# Minibinder mutations against adenylyl-sulfate kinase

The target was adenylyl-sulfate kinase from Pseudomonadota.

Target sequence: MVIWMIGLAGSGKTTVGRALYERMKMKNPATVFLDGDHVREIMGDDLGHTIEDRERNGRRICNLCHYFDSQGIDVVACVLSLFHEQQDWNREHLTEYFEVFIDVPMAVLEERDQKQLYSGARAGQIKNVAGIDIPFTPPKQPNLVIENGAFCDDFSSHVNKVLSAISARRGETS

Starting binder: GDRDRDREEFRFFALVLVVLRENFPNPENFEPAFFRVIPRDVLKDDSIYPRLLSFFKDFAEKRGDDDYAFVRLFLRRRRRRR

The two are predicted to dock like this:
């Protein structure tokens, strides 16, 4: 199964995704965690943050998910995920695809201003920022939307929501 | 062409192997054929290079010696990472 965690920078997608991964790995050791920025680092930072480079990096992550899925390995992938075509491709080609959108209002992301990304983009000092000078459109067909706009330090609640939604989709009950 | 596609395939498999190494540090818990053939002394500071090199050696032998030389050059880049 591939769990595709979508969110803008500063949404908390990686924090929620890593907590989810840790819980899944206890039950299934054949579980992998992917993060879009880490994939860039492994490849030697050959892709930046232009739309074209984001498309190529997203394709790499889709291909990783497909490979691990073909080997019976579960995946938690944390991806900004700008491209609805890649989400559609995942739904078509993955054995089991579960799409989670970590929804945070732009005003809240700018207030959080992780690593001064958004203030730097508004000042024109940083280019190619999704949600500022690169359009971000929420996923069209998420299996679950998690609202993470309010101050909340309870990521266990978000992880429980994901696990419960997966169980409900599979027809599993308490 | 074919060589550019083959180079991207090698880079993709290198990416796969790095991800596997990070997520499965104990080879006994993950059983792809690659991890079974990795020598035990590969656990040194450059432990990732011998595993990737052995994997891509088998793959490159099916595709040609030039692809093997490329894999060696690609793997050497990791020495300059954190």
């Amino acid at each position: 199964m591939v769990i595709w965690m979508i969110g803008l920078a500063g949404s908390g997608k990686t924090t929620v995704g890593r907590a989810l991964y840790e819980r899944m790995k206890m039950k299934n050791p054949a579980t992998v965690f992917l993060d879009g920025d880490h994939v860039r680092e492994i490849m030697g930072d050959d892709l930046g943050h232009t739309i074209e480079d984001r498309e190529r990096n997203g394709r790499r992550i889709c291909n990783l998910c497909h490979y691990f899925d073909s080997q019976g390995i579960d995946v938690v992938a944390c991806v900004l995920s700008l491209f609805h075509e890649q989400q559609d491709w995942n739904r078509e080609h993955l054995t089991e695809y579960f799409e989670v959108f970590i929804d945070v209002p732009m005003a809240v992301l700018e207030e959080r201003d992780q690593k001064q990304l958004y203030s730097g983009a508004r000042a024109g000092q940083i280019k190619n920022v999704a949600g500022i000078d690169i359009p971000f459109t929420p996923p069209k067909q998420p299996n679950l939307v998690i609202e993470n706009g309010a101050f909340c330090d309870d990521f266990s609640s978000h992880v429980n929501k994901v696990l419960s939604a997966i169980s409900a989709r599979r027809g599993e009950t308490s | 062409g074919d060589r550019d596609r083959d180079r991207e395939e090698f880079r993709f498999f290198a990416l796969v192997l790095v991800v596997l190494r990070e997520n499965f540090p104990n080879p006994e818990n993950f059983e792809p054929a690659f991890f079974r053939v990795i020598p035990r002394d590969v656990l040194k500071d450059d432990s990732i290079y011998p595993r990737l090199l052995s994997f891509f050696k088998d793959f490159a032998e099916k595709r040609g010696d030039d692809d093997y030389a490329f894999v060696r050059l690609f793997l050497r880049r990791r020495r300059r990472r954190r």

All structures and effects on binding were computed predictions rather than measurements.

## F12L/R81K

Candidate F12L/R81K ranked lower than the starting design and could not be placed reliably on the target. Binder F12, in helix 1, had rested against target N63, L64 and Y67, whereas R81, in a loop, had no stable contact. Leucine may have covered that patch less well than an aromatic ring.

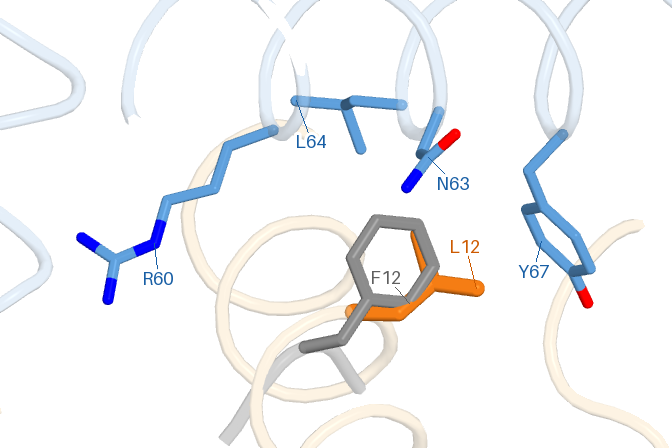
F12L near target N63, L64 and Y67, with the old side chain gray, the new one orange and target residues blue. The close-ups each come from a single predicted structure, whose polar contacts are dashed; only those that persist from model to model count as bonds in the text.

## F12Q/F30S

F12Q/F30S was predicted to bind far worse than the starting design, and its position was uncertain. Polar glutamine plausibly suited target L64 and Y67 poorly. Binder F30 had no lasting target contact, but replacing it with serine could have destabilized helix 2.

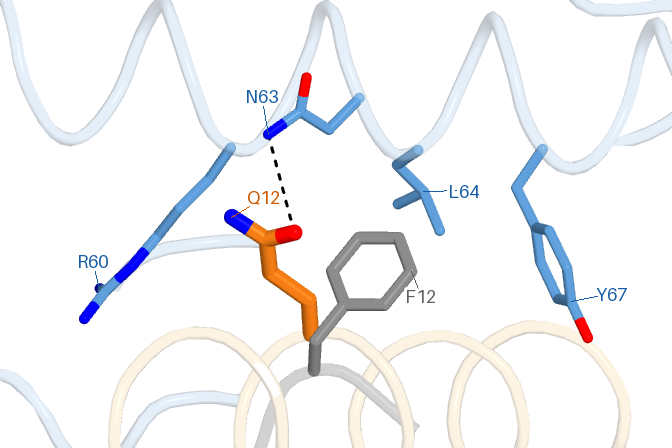
F12Q beside target N63, L64 and Y67.

## F13Y/V19K

F13Y/V19K scored far below the starting design, with no dependable binding mode. In helix 1, binder F13 had touched target Y67, and V19 had nestled against target L34 and F68. A charged lysine in that nonpolar site was the likelier liability.

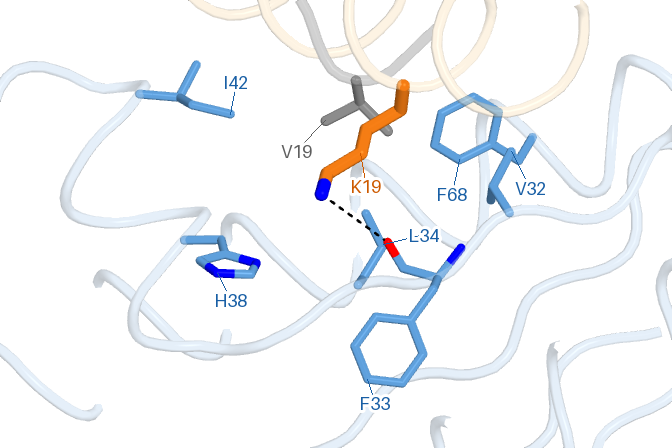
V19K near target V32, L34 and F68.

## F12N/N23S

F12N/N23S was expected to reduce affinity greatly and also gave no reliable placement. Besides removing the ring at binder position 12, it shortened N23, which had hydrogen-bonded to target Y21, K25 and the F33 backbone and touched V32. Either change could have been responsible.

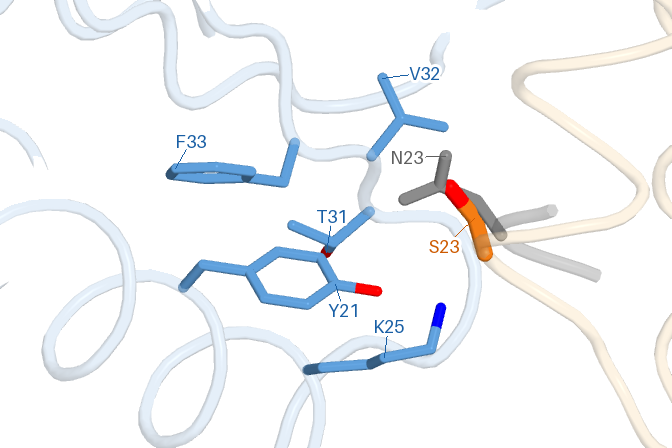
N23S with target Y21, K25, V32 and F33.

## L15H/P32A

L15H/P32A was predicted to bind far better than the starting design and became the incumbent. Binder L15, in helix 1, had lain against target V39, I42, M43 and L64. Histidine kept the last three contacts, reached target R60 and hydrogen-bonded to the V39 backbone, suggesting that the site suited a ring with a polar edge. Position 32 had no stable target contact either way, although alanine may have regularized helix 2.

The binder also shifted. Its V19 reached target V32, R36 bonded to the target Q71 backbone and F55 met target M43, while V16 left target Y67. Neither mutation could be credited alone.

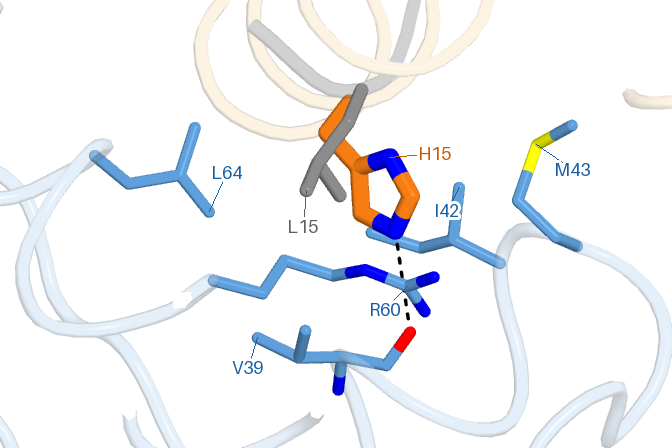
L15H among target V39, I42, M43, R60 and L64.

## F13W/P39N

F13W/P39N ranked level with the incumbent and was not retained. Tryptophan leaned on target Y67 as phenylalanine had, and binder loop position 39 only grazed that residue before and after. Binder F10 gained contact with target M43, while H15 lost target R60. The larger ring appeared to be tolerated without benefit.

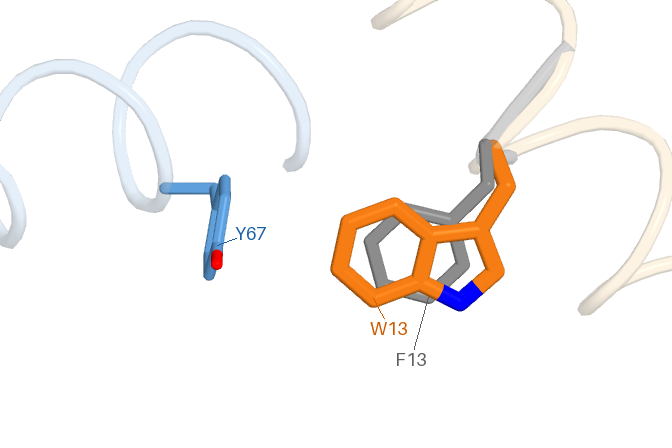
F13W against target Y67.

## V19I/R63K

V19I/R63K was expected to enhance affinity and replaced the incumbent. Isoleucine kept valine's contacts with target V32, L34 and F68 and added L64, so its extra carbon probably filled the hydrophobic site more fully. In helix 4, binder R63 had brushed target H38, whereas lysine made no persistent contact. The gain came despite losing the salt bridge from binder R11 to target D46 and the contact between binder H15 and target R60.

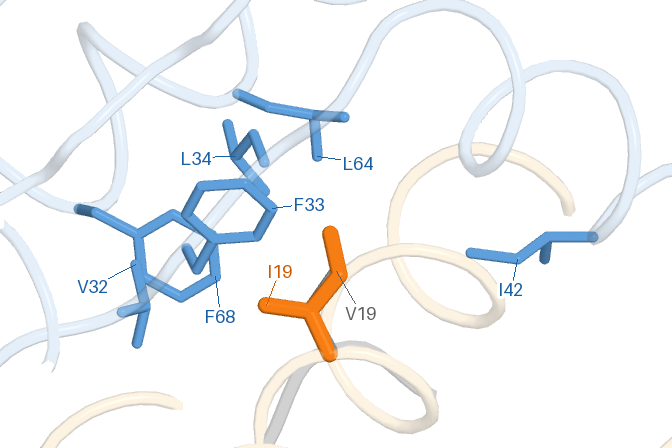
V19I among target V32, L34, L64 and F68.

## F59Y/D67T

F59Y/D67T scored above the incumbent and was carried forward. Binder position 59, in helix 4, only skimmed target I42 with either ring, and position 67, in helix 5, had no consistent target contact. The contacts did not explain the improvement.

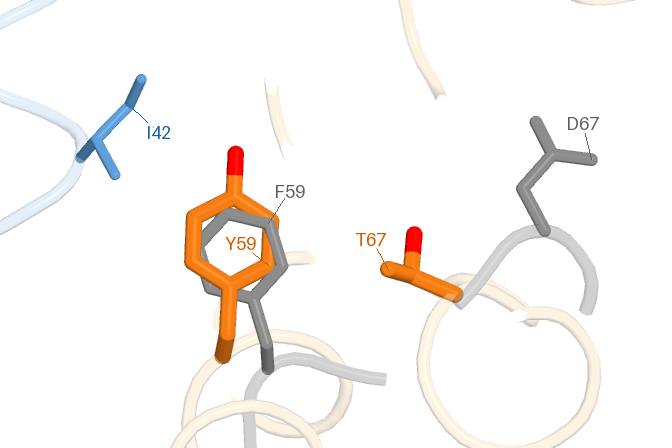
F59Y/D67T, shown with target I42.

## V18L/E22D

V18L/E22D was predicted to weaken binding relative to the incumbent. In helix 1, leucine still met target I42, and aspartate kept the hydrogen bond to target H38 but lost glutamate's packing against it. Binder H15 also lost its bond to the target V39 backbone, and L20 left target F68. Together, the bulkier and shorter side chains may have unsettled the helix's fit.

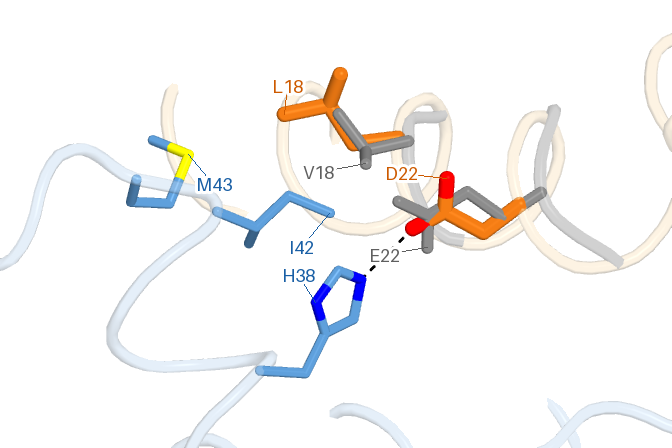
V18L/E22D near target H38, I42 and M43.

## F13M/F55K

F13M/F55K ranked far lower than the incumbent. Methionine scarcely reached target Y67, on which binder F13 had rested. In helix 4, binder F55 had covered target I42 and M43, but lysine retained only M43, and binder R11 lost its own contact with M43. Flexible chains were probably poor substitutes for rings on these surfaces.

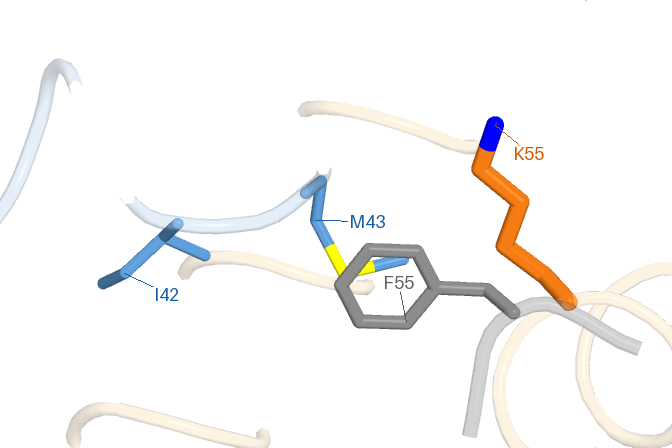
F55K beside target I42 and M43.

## R36L/P39L

R36L/P39L was predicted to bind far worse than the incumbent, and its placement was unresolved. Binder R36, in helix 2, had hydrogen-bonded to the backbone of target Q71 and G72, which a leucine side chain cannot do. P39 had been marginal at target Y67, although it may have shaped the binder's loop.

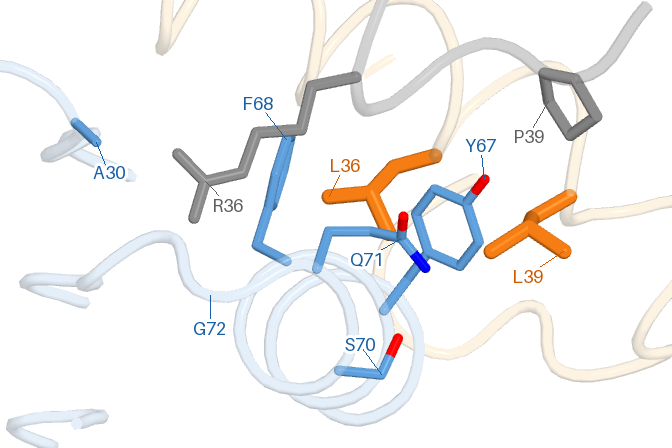
R36L/P39L overlaid on the earlier design's pose, near target Y67, Q71 and G72.

## R36Y/F55R

R36Y/F55R scored far below the incumbent, again without a trustworthy placement. Tyrosine presumably could not reproduce arginine's bonds to the target Q71 and G72 backbone. At binder position 55, arginine, like lysine before it, replaced the ring covering target I42 and M43 with a charged group.

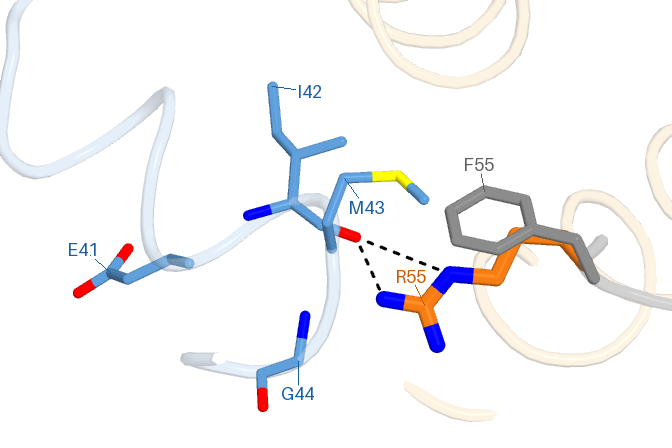
F55R near target I42 and M43.

## F13Y/L20I

F13Y/L20I left predicted binding essentially unchanged, and the incumbent stayed. In helix 1, isoleucine preserved leucine's contact with target F68, while tyrosine only grazed target Y67. Binder V37 lost its packing on Y67, but salt bridges formed from binder R11 and K63 to target D46 and E41, respectively. Tolerance of F13Y here pointed to V19K as the main problem in their earlier pairing, though the background differed.

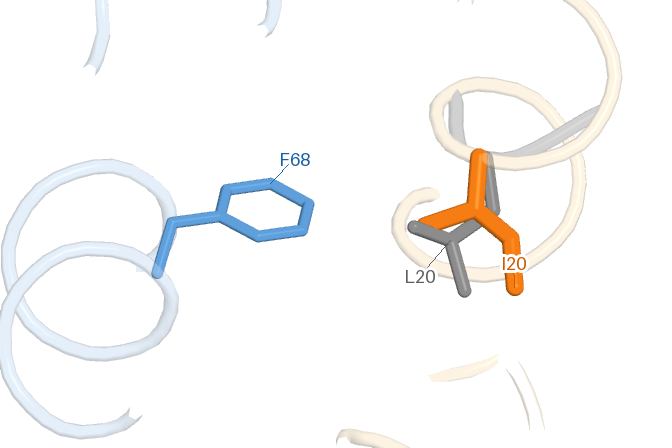
L20I against target F68.

## N23S/V37G

N23S/V37G was expected to reduce affinity sharply from that of the incumbent. Serine kept the main-chain bond to target K25 and the contact with target V32, but lost the bonds to target Y21 and F33. In helix 2, glycine kept its main-chain bond to target Y67 but gave up valine's packing on target Y67, Q71 and I73.

Binder E22, F24 and R36 also lost contacts with target H38, V32 and G72, respectively. New contacts from binder F10 to target M43 and R11 to target D46 evidently did not compensate.

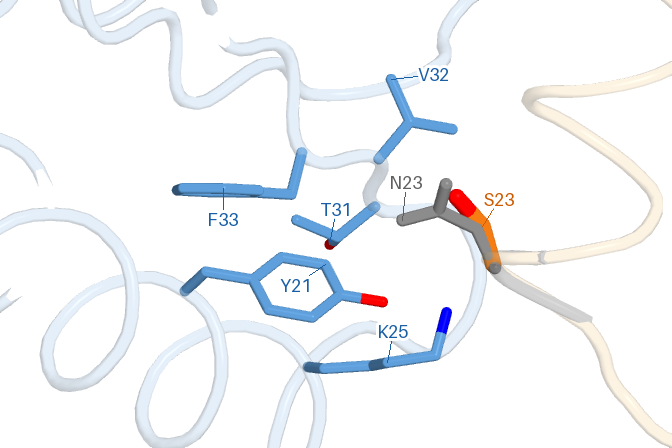
N23S alongside target Y21, K25, V32 and F33.

## L20E/E22A

L20E/E22A ranked far lower than the incumbent and could not be positioned with confidence. Glutamate introduced a charge where binder L20 had met target F68, while alanine removed the side chain that bonded to and lay against target H38. Both changes plausibly contributed.

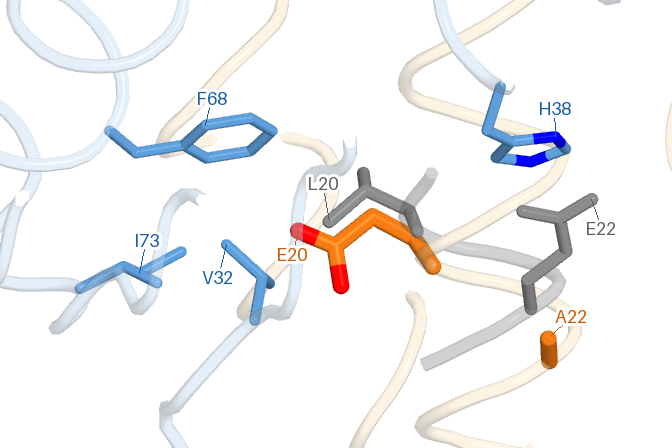
L20E/E22A overlaid on the earlier design's pose, near target H38 and F68.

## Final design and target preferences

The best design carried L15H/V19I/P32A/F59Y/R63K/D67T. It was predicted to bind far better than the starting design, with a confidently modelled interface.

Final binder: GDRDRDREEFRFFAHVLVILRENFPNPENFEAAFFRVIPRDVLKDDSIYPRLLSFFKDYAEKKGDDTYAFVRLFLRRRRRRR

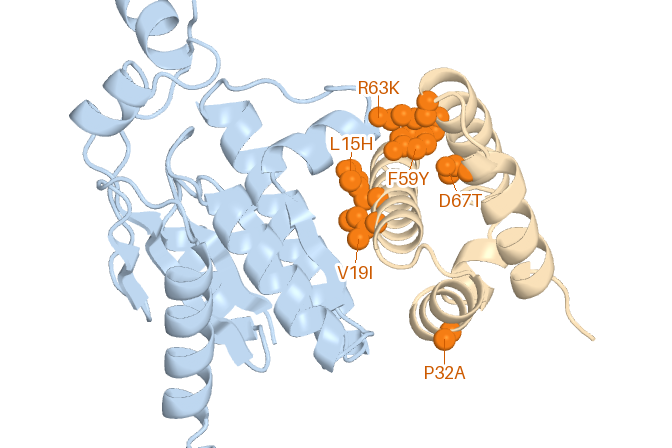
The final complex, with the target pale blue, the binder pale orange and mutated side chains as orange spheres.

The predictions favored a largely hydrophobic face on binder helix 1, supported by helices 2 and 4, although paired mutations left individual contributions uncertain. Phenylalanine was preferred at binder position 12, over target L64 and Y67, and at 55, over target I42 and M43. Position 13 accepted several aromatic rings. Aliphatic side chains suited position 19 (isoleucine, against target V32, L34, L64 and F68), position 20 (leucine or isoleucine, against target F68) and position 37 (valine, against target Y67, Q71 and I73).

The favored polar anchors were binder H15 to the target V39 backbone, E22 to target H38, N23 to target Y21 and the F33 backbone, and R36 to the target Q71 and G72 backbone. Added salt bridges did not accompany better rankings. The predictions argued against charges at binder positions 19, 20 and 55, replacing F12 or R36, and shortening E22, N23 or V37.